User: What chemical problem does this site pose? The target is a tyrosine-specific protein phosphatase domain-containing protein from Gallionellaceae.

Target sequence: MPLKNVMFTGREQAESRHGWPDWAIISITEPDYYPANLQPGWHSVLRLEFDDIVETRDPYVLFTHQQARVIIEFVRECHIRSCEGILVHCKAGVSRSAAVAKWISEKHHLAFPAGYDLYNRHVYAVLRDEYMLG

Starting binder: QTRKERIRRLKEIFKNFMFQQFGGADEFAEALDDVDDDDEDKERFQEEFFDAFFALYERRRRQ

A model of the two together, with the target as the first chain:
Amino acid sequence: MPLKNVMFTGREQAESRHGWPDWAIISITEPDYYPANLQPGWHSVLRLEFDDIVETRDPYVLFTHQQARVIIEFVRECHIRSCEGILVHCKAGVSRSAAVAKWISEKHHLAFPAGYDLYNRHVYAVLRDEYMLG
Amino acid sequence: QTRKERIRRLKEIFKNFMFQQFGGADEFAEALDDVDDDDEDKERFQEEFFDAFFALYERRRRQ
Repeated sequence: MPLKNVMFTGREQAESRHGWPDWAIISITEPDYYPANLQPGWHSVLRLEFDDIVETRDPYVLFTHQQARVIIEFVRECHIRSCEGILVHCKAGVSRSAAVAKWISEKHHLAFPAGYDLYNRHVYAVLRDEYMLG
Repeated sequence: QTRKERIRRLKEIFKNFMFQQFGGADEFAEALDDVDDDDEDKERFQEEFFDAFFALYERRRRQ
């Protein structure tokens, strides 16, 4: 069964829900912050740490091509294992998680809120570029 | 663009998305309209949207 759904949300929303056994979750937090307290039941969990920035700015951590490769492989595995959906969360559910969800929606031809433009442009561009380079 | 205008635009974007996903789910779209246009908290608006989406999605799964 192909991947059918992607959604983005904030940390509190992600923590408040039981995992759905056919949905995976990508959890994005700031470096050196405690991990999201996710409930059990998710099909699979990917945890990443990077800040909501779009260019190098010390001491913040910019999203990297290595992290993009990790996301791309995780999503590929979810598709192969017939996950129905992927939930992506960050702190606010506005910028970082939206960029990842947007990329997933385009890769797998899934619905994404048309006209939503608050996503992190760097995260989106790095995912796009890393996927194209293989 | 003011925060109030941005919240209204987000409401429209997400209402259209809910219609595309679920069709005649107007009752959940109306719950989204109950979110205050107050420009203090766009995160709160998105939280209400996410609650509505997951509630409707969960209902469909139980069928």

Expert: The binder's first and third helices must cover greasy target side chains, including M7, F8, W20 and Y116, while accommodating polar neighbours such as Q13, R17, D22 and E84. All structures and binding effects here are computed, not measured.

User: Is the Q21E+F49A variant better, worse or tied?

Expert: Predicted worse. In helix 1, E21 settles against target A111, but in helix 3, alanine loses the phenylalanine's contact with target M7. Lost hydrophobic cover may be the cost, though neither replacement is isolated.

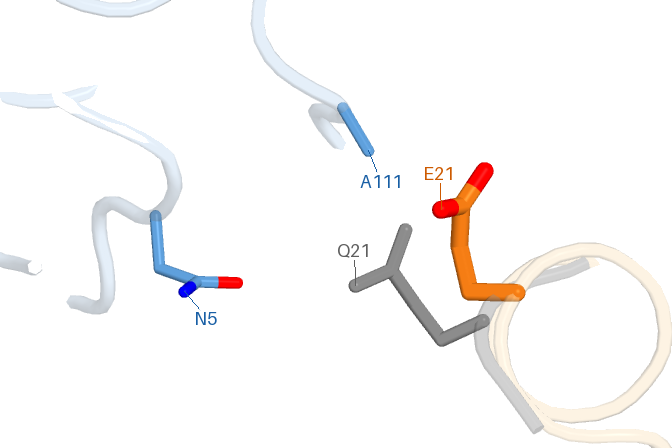
Q21E near target N5 and A111, with the old side chain gray, the new orange and target residues blue. Throughout, dashed lines are the polar contacts of just the one model drawn; the discussion ignores those that don't recur across predictions.

User: Is I13Q+E58D a gain, a loss or neutral?

Expert: A predicted loss. Binder I13 lies across target P113, G115 and Y116; glutamine keeps only G115, hydrogen-bonding to its backbone. D58 adds a salt bridge to target R17 and a hydrogen bond to W20. These polar gains apparently cannot repay the lost packing.

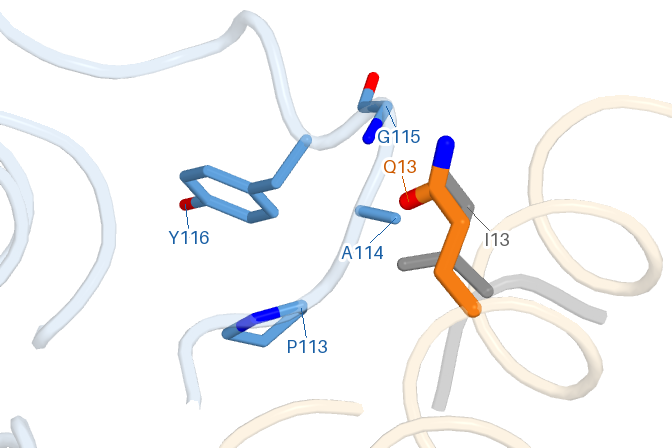
I13Q beside target residues P113 through Y116.

User: Should I expect L10R+I13P+Y57A to leave binding intact?

Expert: No, it is predicted far worse, with no reliable docking. Binder L10 and I13 normally cover the target loop around Y116, while Y57 meets target W20 and W23. Charge on a greasy patch, proline within a helix and a lost ring could each contribute.

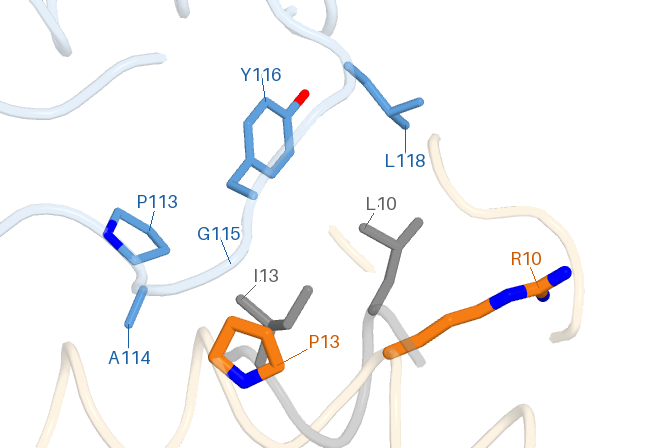
I13P and L10R near target P113, Y116 and L118.

User: Briefly: F17Y+Q46V and binding?

Expert: Predicted to improve, making this the incumbent. Binder Y17 keeps the phenylalanine's contacts with target M7, A111, F112 and P113. V46 trades a hydrogen bond to target Y116 for packing on F8, and binder F49 gains target P113. Fuller nonpolar contact plausibly helps.

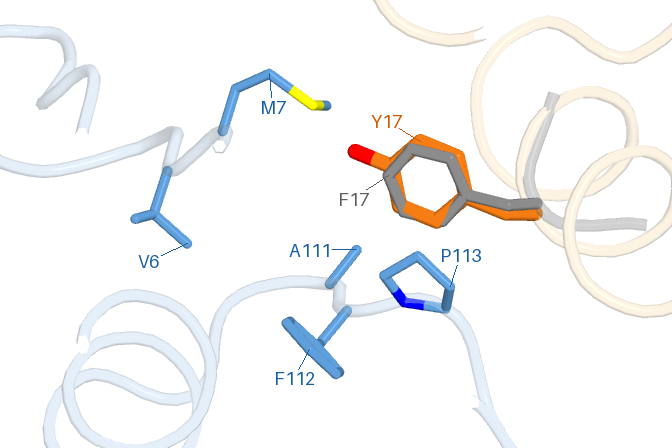
F17Y beside target M7, A111, F112 and P113.

User: Would E43V+F49H+R61E hurt the incumbent's grip?

Expert: Yes, severely, in prediction, and its placement is uncertain. Position 61 reverses a charge that pairs with target D22, while histidine brings polarity to target M7 and P113. Either could matter, as could the change beside target A92.

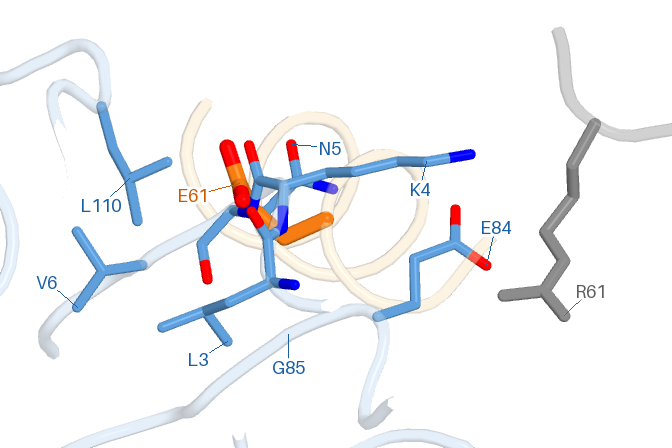
R61E, overlaid on the earlier pose, near target K4, N5 and E84.

User: Better, worse or tied for Y57L+R61Q?

Expert: Predicted far worse, without a dependable pose. Leucine cannot make the tyrosine's hydrogen bonds to target W23 and E84, and glutamine cannot form a salt bridge with target D22. This pair alone cannot show which matters.

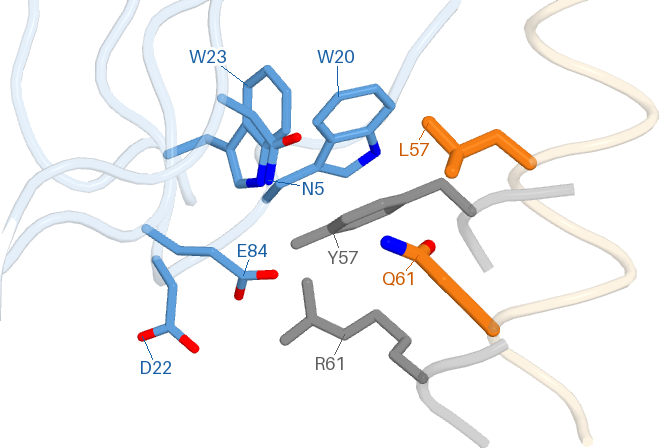
Y57L and R61Q near target W20, D22, W23 and E84.

User: How would you label F54Y+E58I: gain, loss or neutral?

Expert: A large predicted loss, with no convincing arrangement. Binder F54 nestles among target M7, R17, W20 and W23, where a hydroxyl may not fit. Isoleucine also removes the charge that pairs E58 with target R17.

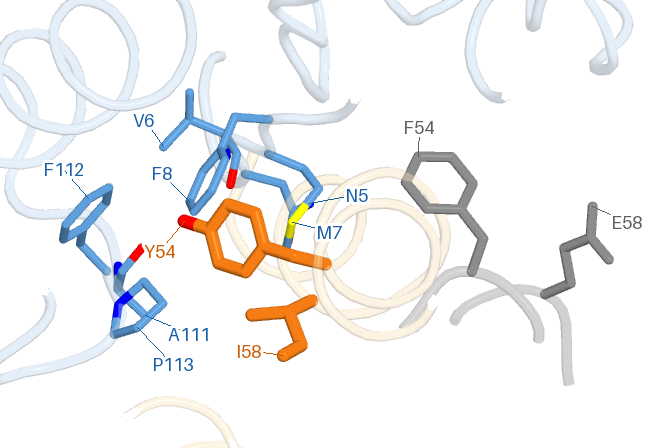
F54Y and E58I, overlaid on the earlier pose, near target M7, F8 and F112.

User: Does K42V+Y57F change binding?

Expert: Yes, for the worse, as modelled. Valine scarcely reaches target V94 and L118, which the lysine lies against. F57 retains the target tryptophans but loses its hydrogen bonds. Binder Y17 and F49 also lose target M7, suggesting a wider loosening.

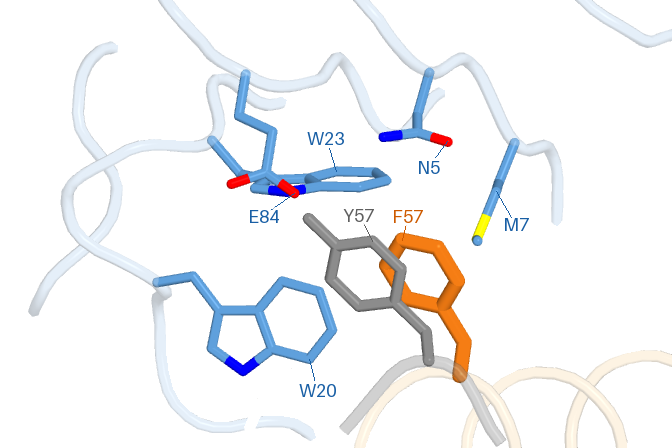
Y57F among target N5, M7, W20, W23 and E84.

User: What about F49S+F53I+Y57V?

Expert: Predicted to impair binding greatly, leaving no trustworthy pose. Helix 3 loses rings covering target M7, P113, W20 and W23. The smaller side chains probably leave that surface underfilled.

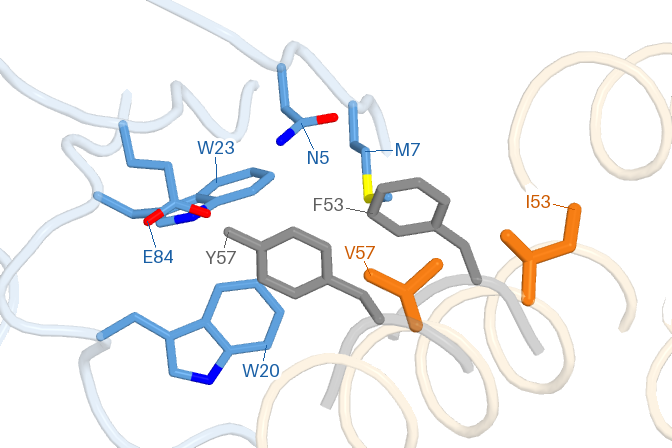
Y57V and F53I near target M7, W20 and W23.

User: Would E43P+F50E weaken the grip?

Expert: No, it is predicted to strengthen it, and becomes the incumbent. P43 adds target V94 to the existing A92 contact. E50 gives up target L87 but keeps M7, hydrogen-bonds to Q13 and pairs with R17. That partly polar patch may suit a polar side chain, though proline could share the credit.

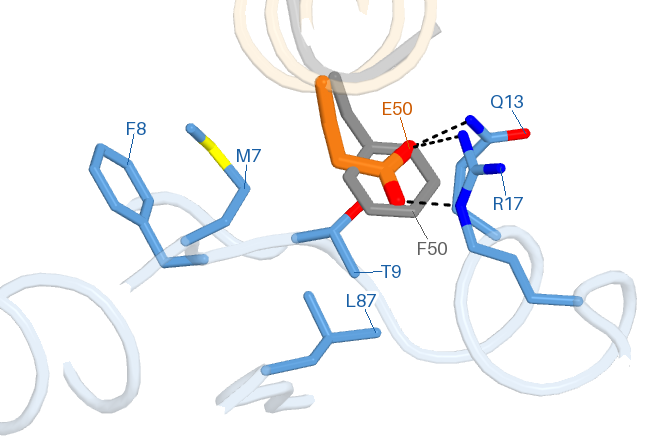
F50E among target M7, T9, Q13, R17 and L87.

User: Is R9H+F14M better, worse or tied?

Expert: Predicted far worse. Binder R9 only grazes target G115, and histidine makes no lasting contact. M14 still meets target P113 and Y116, so these contacts explain little. Farther away, binder P43 loses target A92 and V94, hinting at a shifted fit.

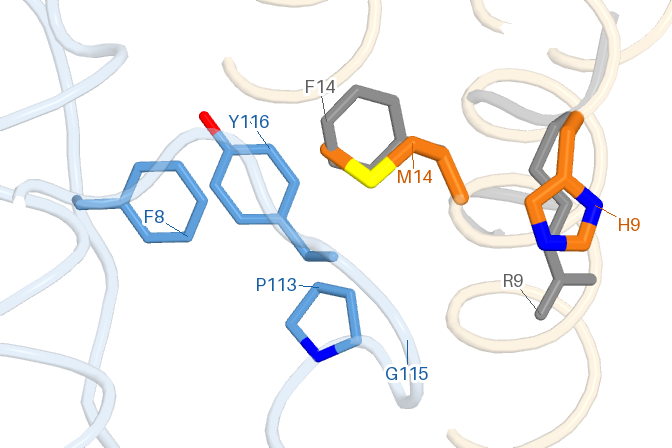
F14M and R9H near target F8, P113, G115 and Y116.

User: Gain, loss or neutral for K42R+R61K?

Expert: A large computed loss, although both charges are preserved. R42 leaves target V94 and L118, and binder P43 loses target A92. K61 keeps the salt bridges to target D22 and E84, so charge pairing alone seems insufficient.

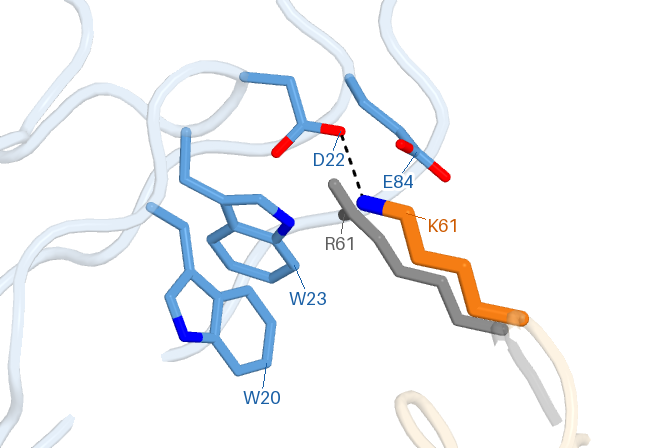
R61K near target W20, D22, W23 and E84.

User: Should L10I+K42R+E47D leave binding intact?

Expert: Yes, it is predicted about level, and the incumbent stays. I10 adds target L118 to Y116, D47 stays against target Q13, and R42 now forms a salt bridge with target E12. Arginine at 42 is thus tolerable here, which casts some suspicion on R61K.

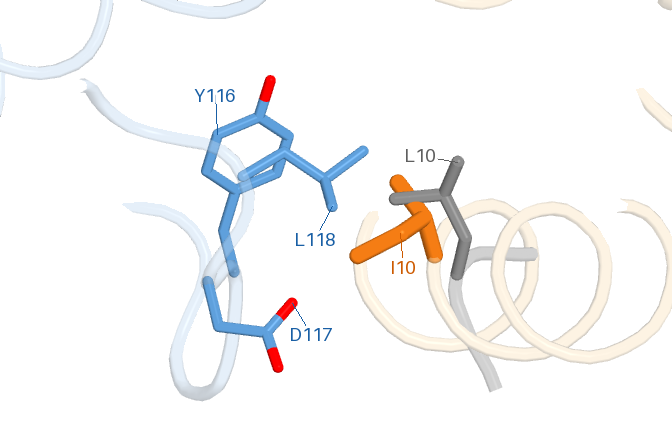
L10I beside target Y116, D117 and L118.

User: What does E50S+Y57L do to binding?

Expert: It is predicted to improve it, giving a new incumbent. Serine gives up target Q13 and R17 but hydrogen-bonds to T9 and still touches M7. Leucine covers target W20 and W23 without the tyrosine's hydrogen bonds. Those bonds appear dispensable here, pointing to R61Q in the earlier Y57L variant, although the background differs.

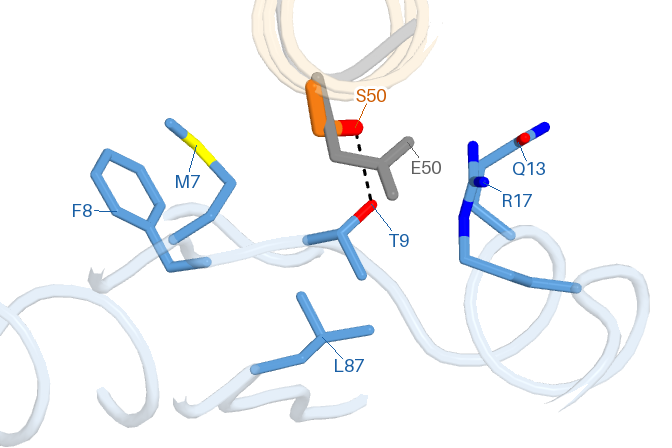
E50S near target M7, T9, Q13 and R17.

User: Would D36P+E47A+D51Q hurt?

Expert: No, predicted binding improves, and this becomes the incumbent. A47 loses a hydrogen bond to target Q13 but stays against it, and Q51 packs there more closely than aspartate. Loop position 36 has no steady target contact either way. Shedding negative charge or stiffening the loop might help.

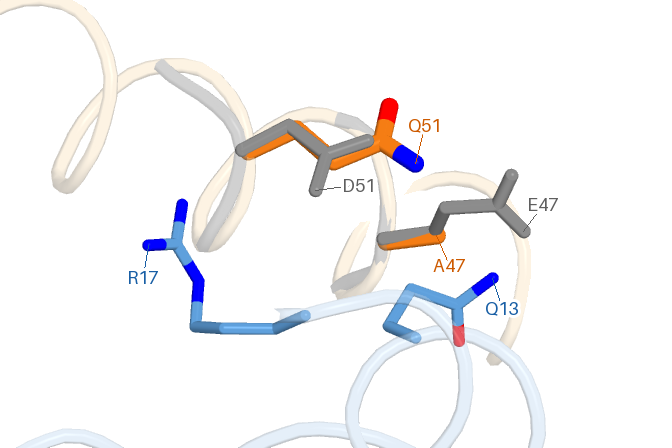
E47A and D51Q near target Q13 and R17.

User: Better, worse or tied for R3E+D26P?

Expert: A predicted tie, so the incumbent remains. These positions, in helices 1 and 2, make no lasting target contact before or after, which probably explains it.

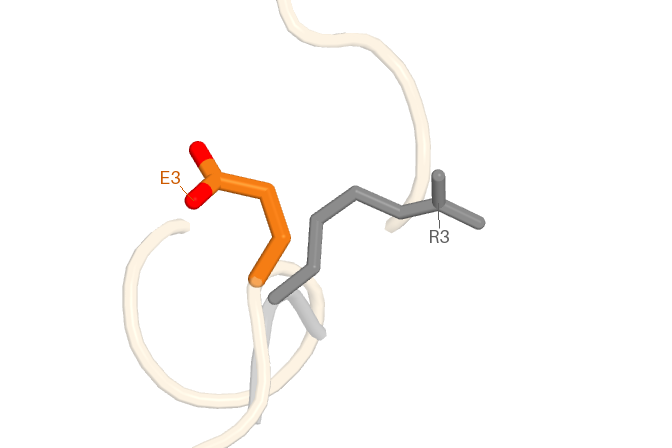
R3E, with no target residue close enough to draw.

User: Which design is best overall?

Expert: The one carrying F17Y+D36P+E43P+Q46V+E47A+F50S+D51Q+Y57L. It is predicted to bind far better than the start, with a confidently modelled interface.

Final binder: QTRKERIRRLKEIFKNYMFQQFGGADEFAEALDDVPDDDEDKPRFVAEFSQAFFALLERRRRQ

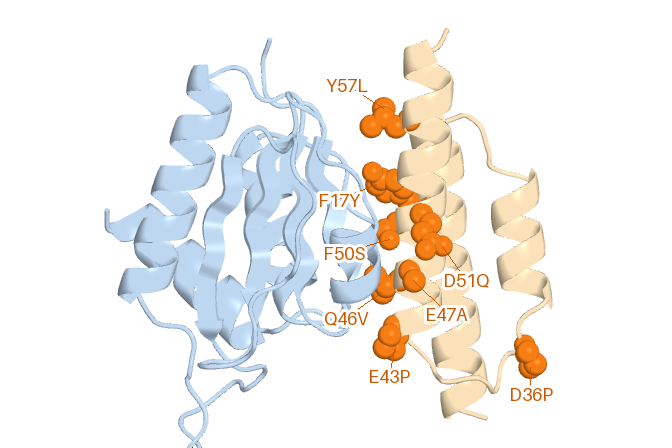
The final complex, with the target pale blue, the binder pale orange and side chains differing from the start as orange spheres.

User: What does this target want from a binder?

Expert: The predictions favor a broad hydrophobic face with polar edges, though every replacement comes in company, so individual preferences are inferences.

In helix 1, they favor aliphatic side chains at 10 and 13 and aromatics at 14 and 17, covering the target loop from A111 to Y116. In helix 3, phenylalanines at 49, 53 and 54 surround target M7, and leucine suffices at 57 against target W20 and W23. Binder K42, P43 and V46 cover the target patch around V94.

Near target T9 and Q13, the predictions favor small side chains at 47 and 50 and neutral glutamine at 51. At the edge, they favor binder E58 paired with target R17, and binder R61 with target D22 and E84.

They disfavor variants that shrink or polarize 49, put glutamine or proline at 13, add a hydroxyl at 54, or replace the arginine at 61, even with lysine.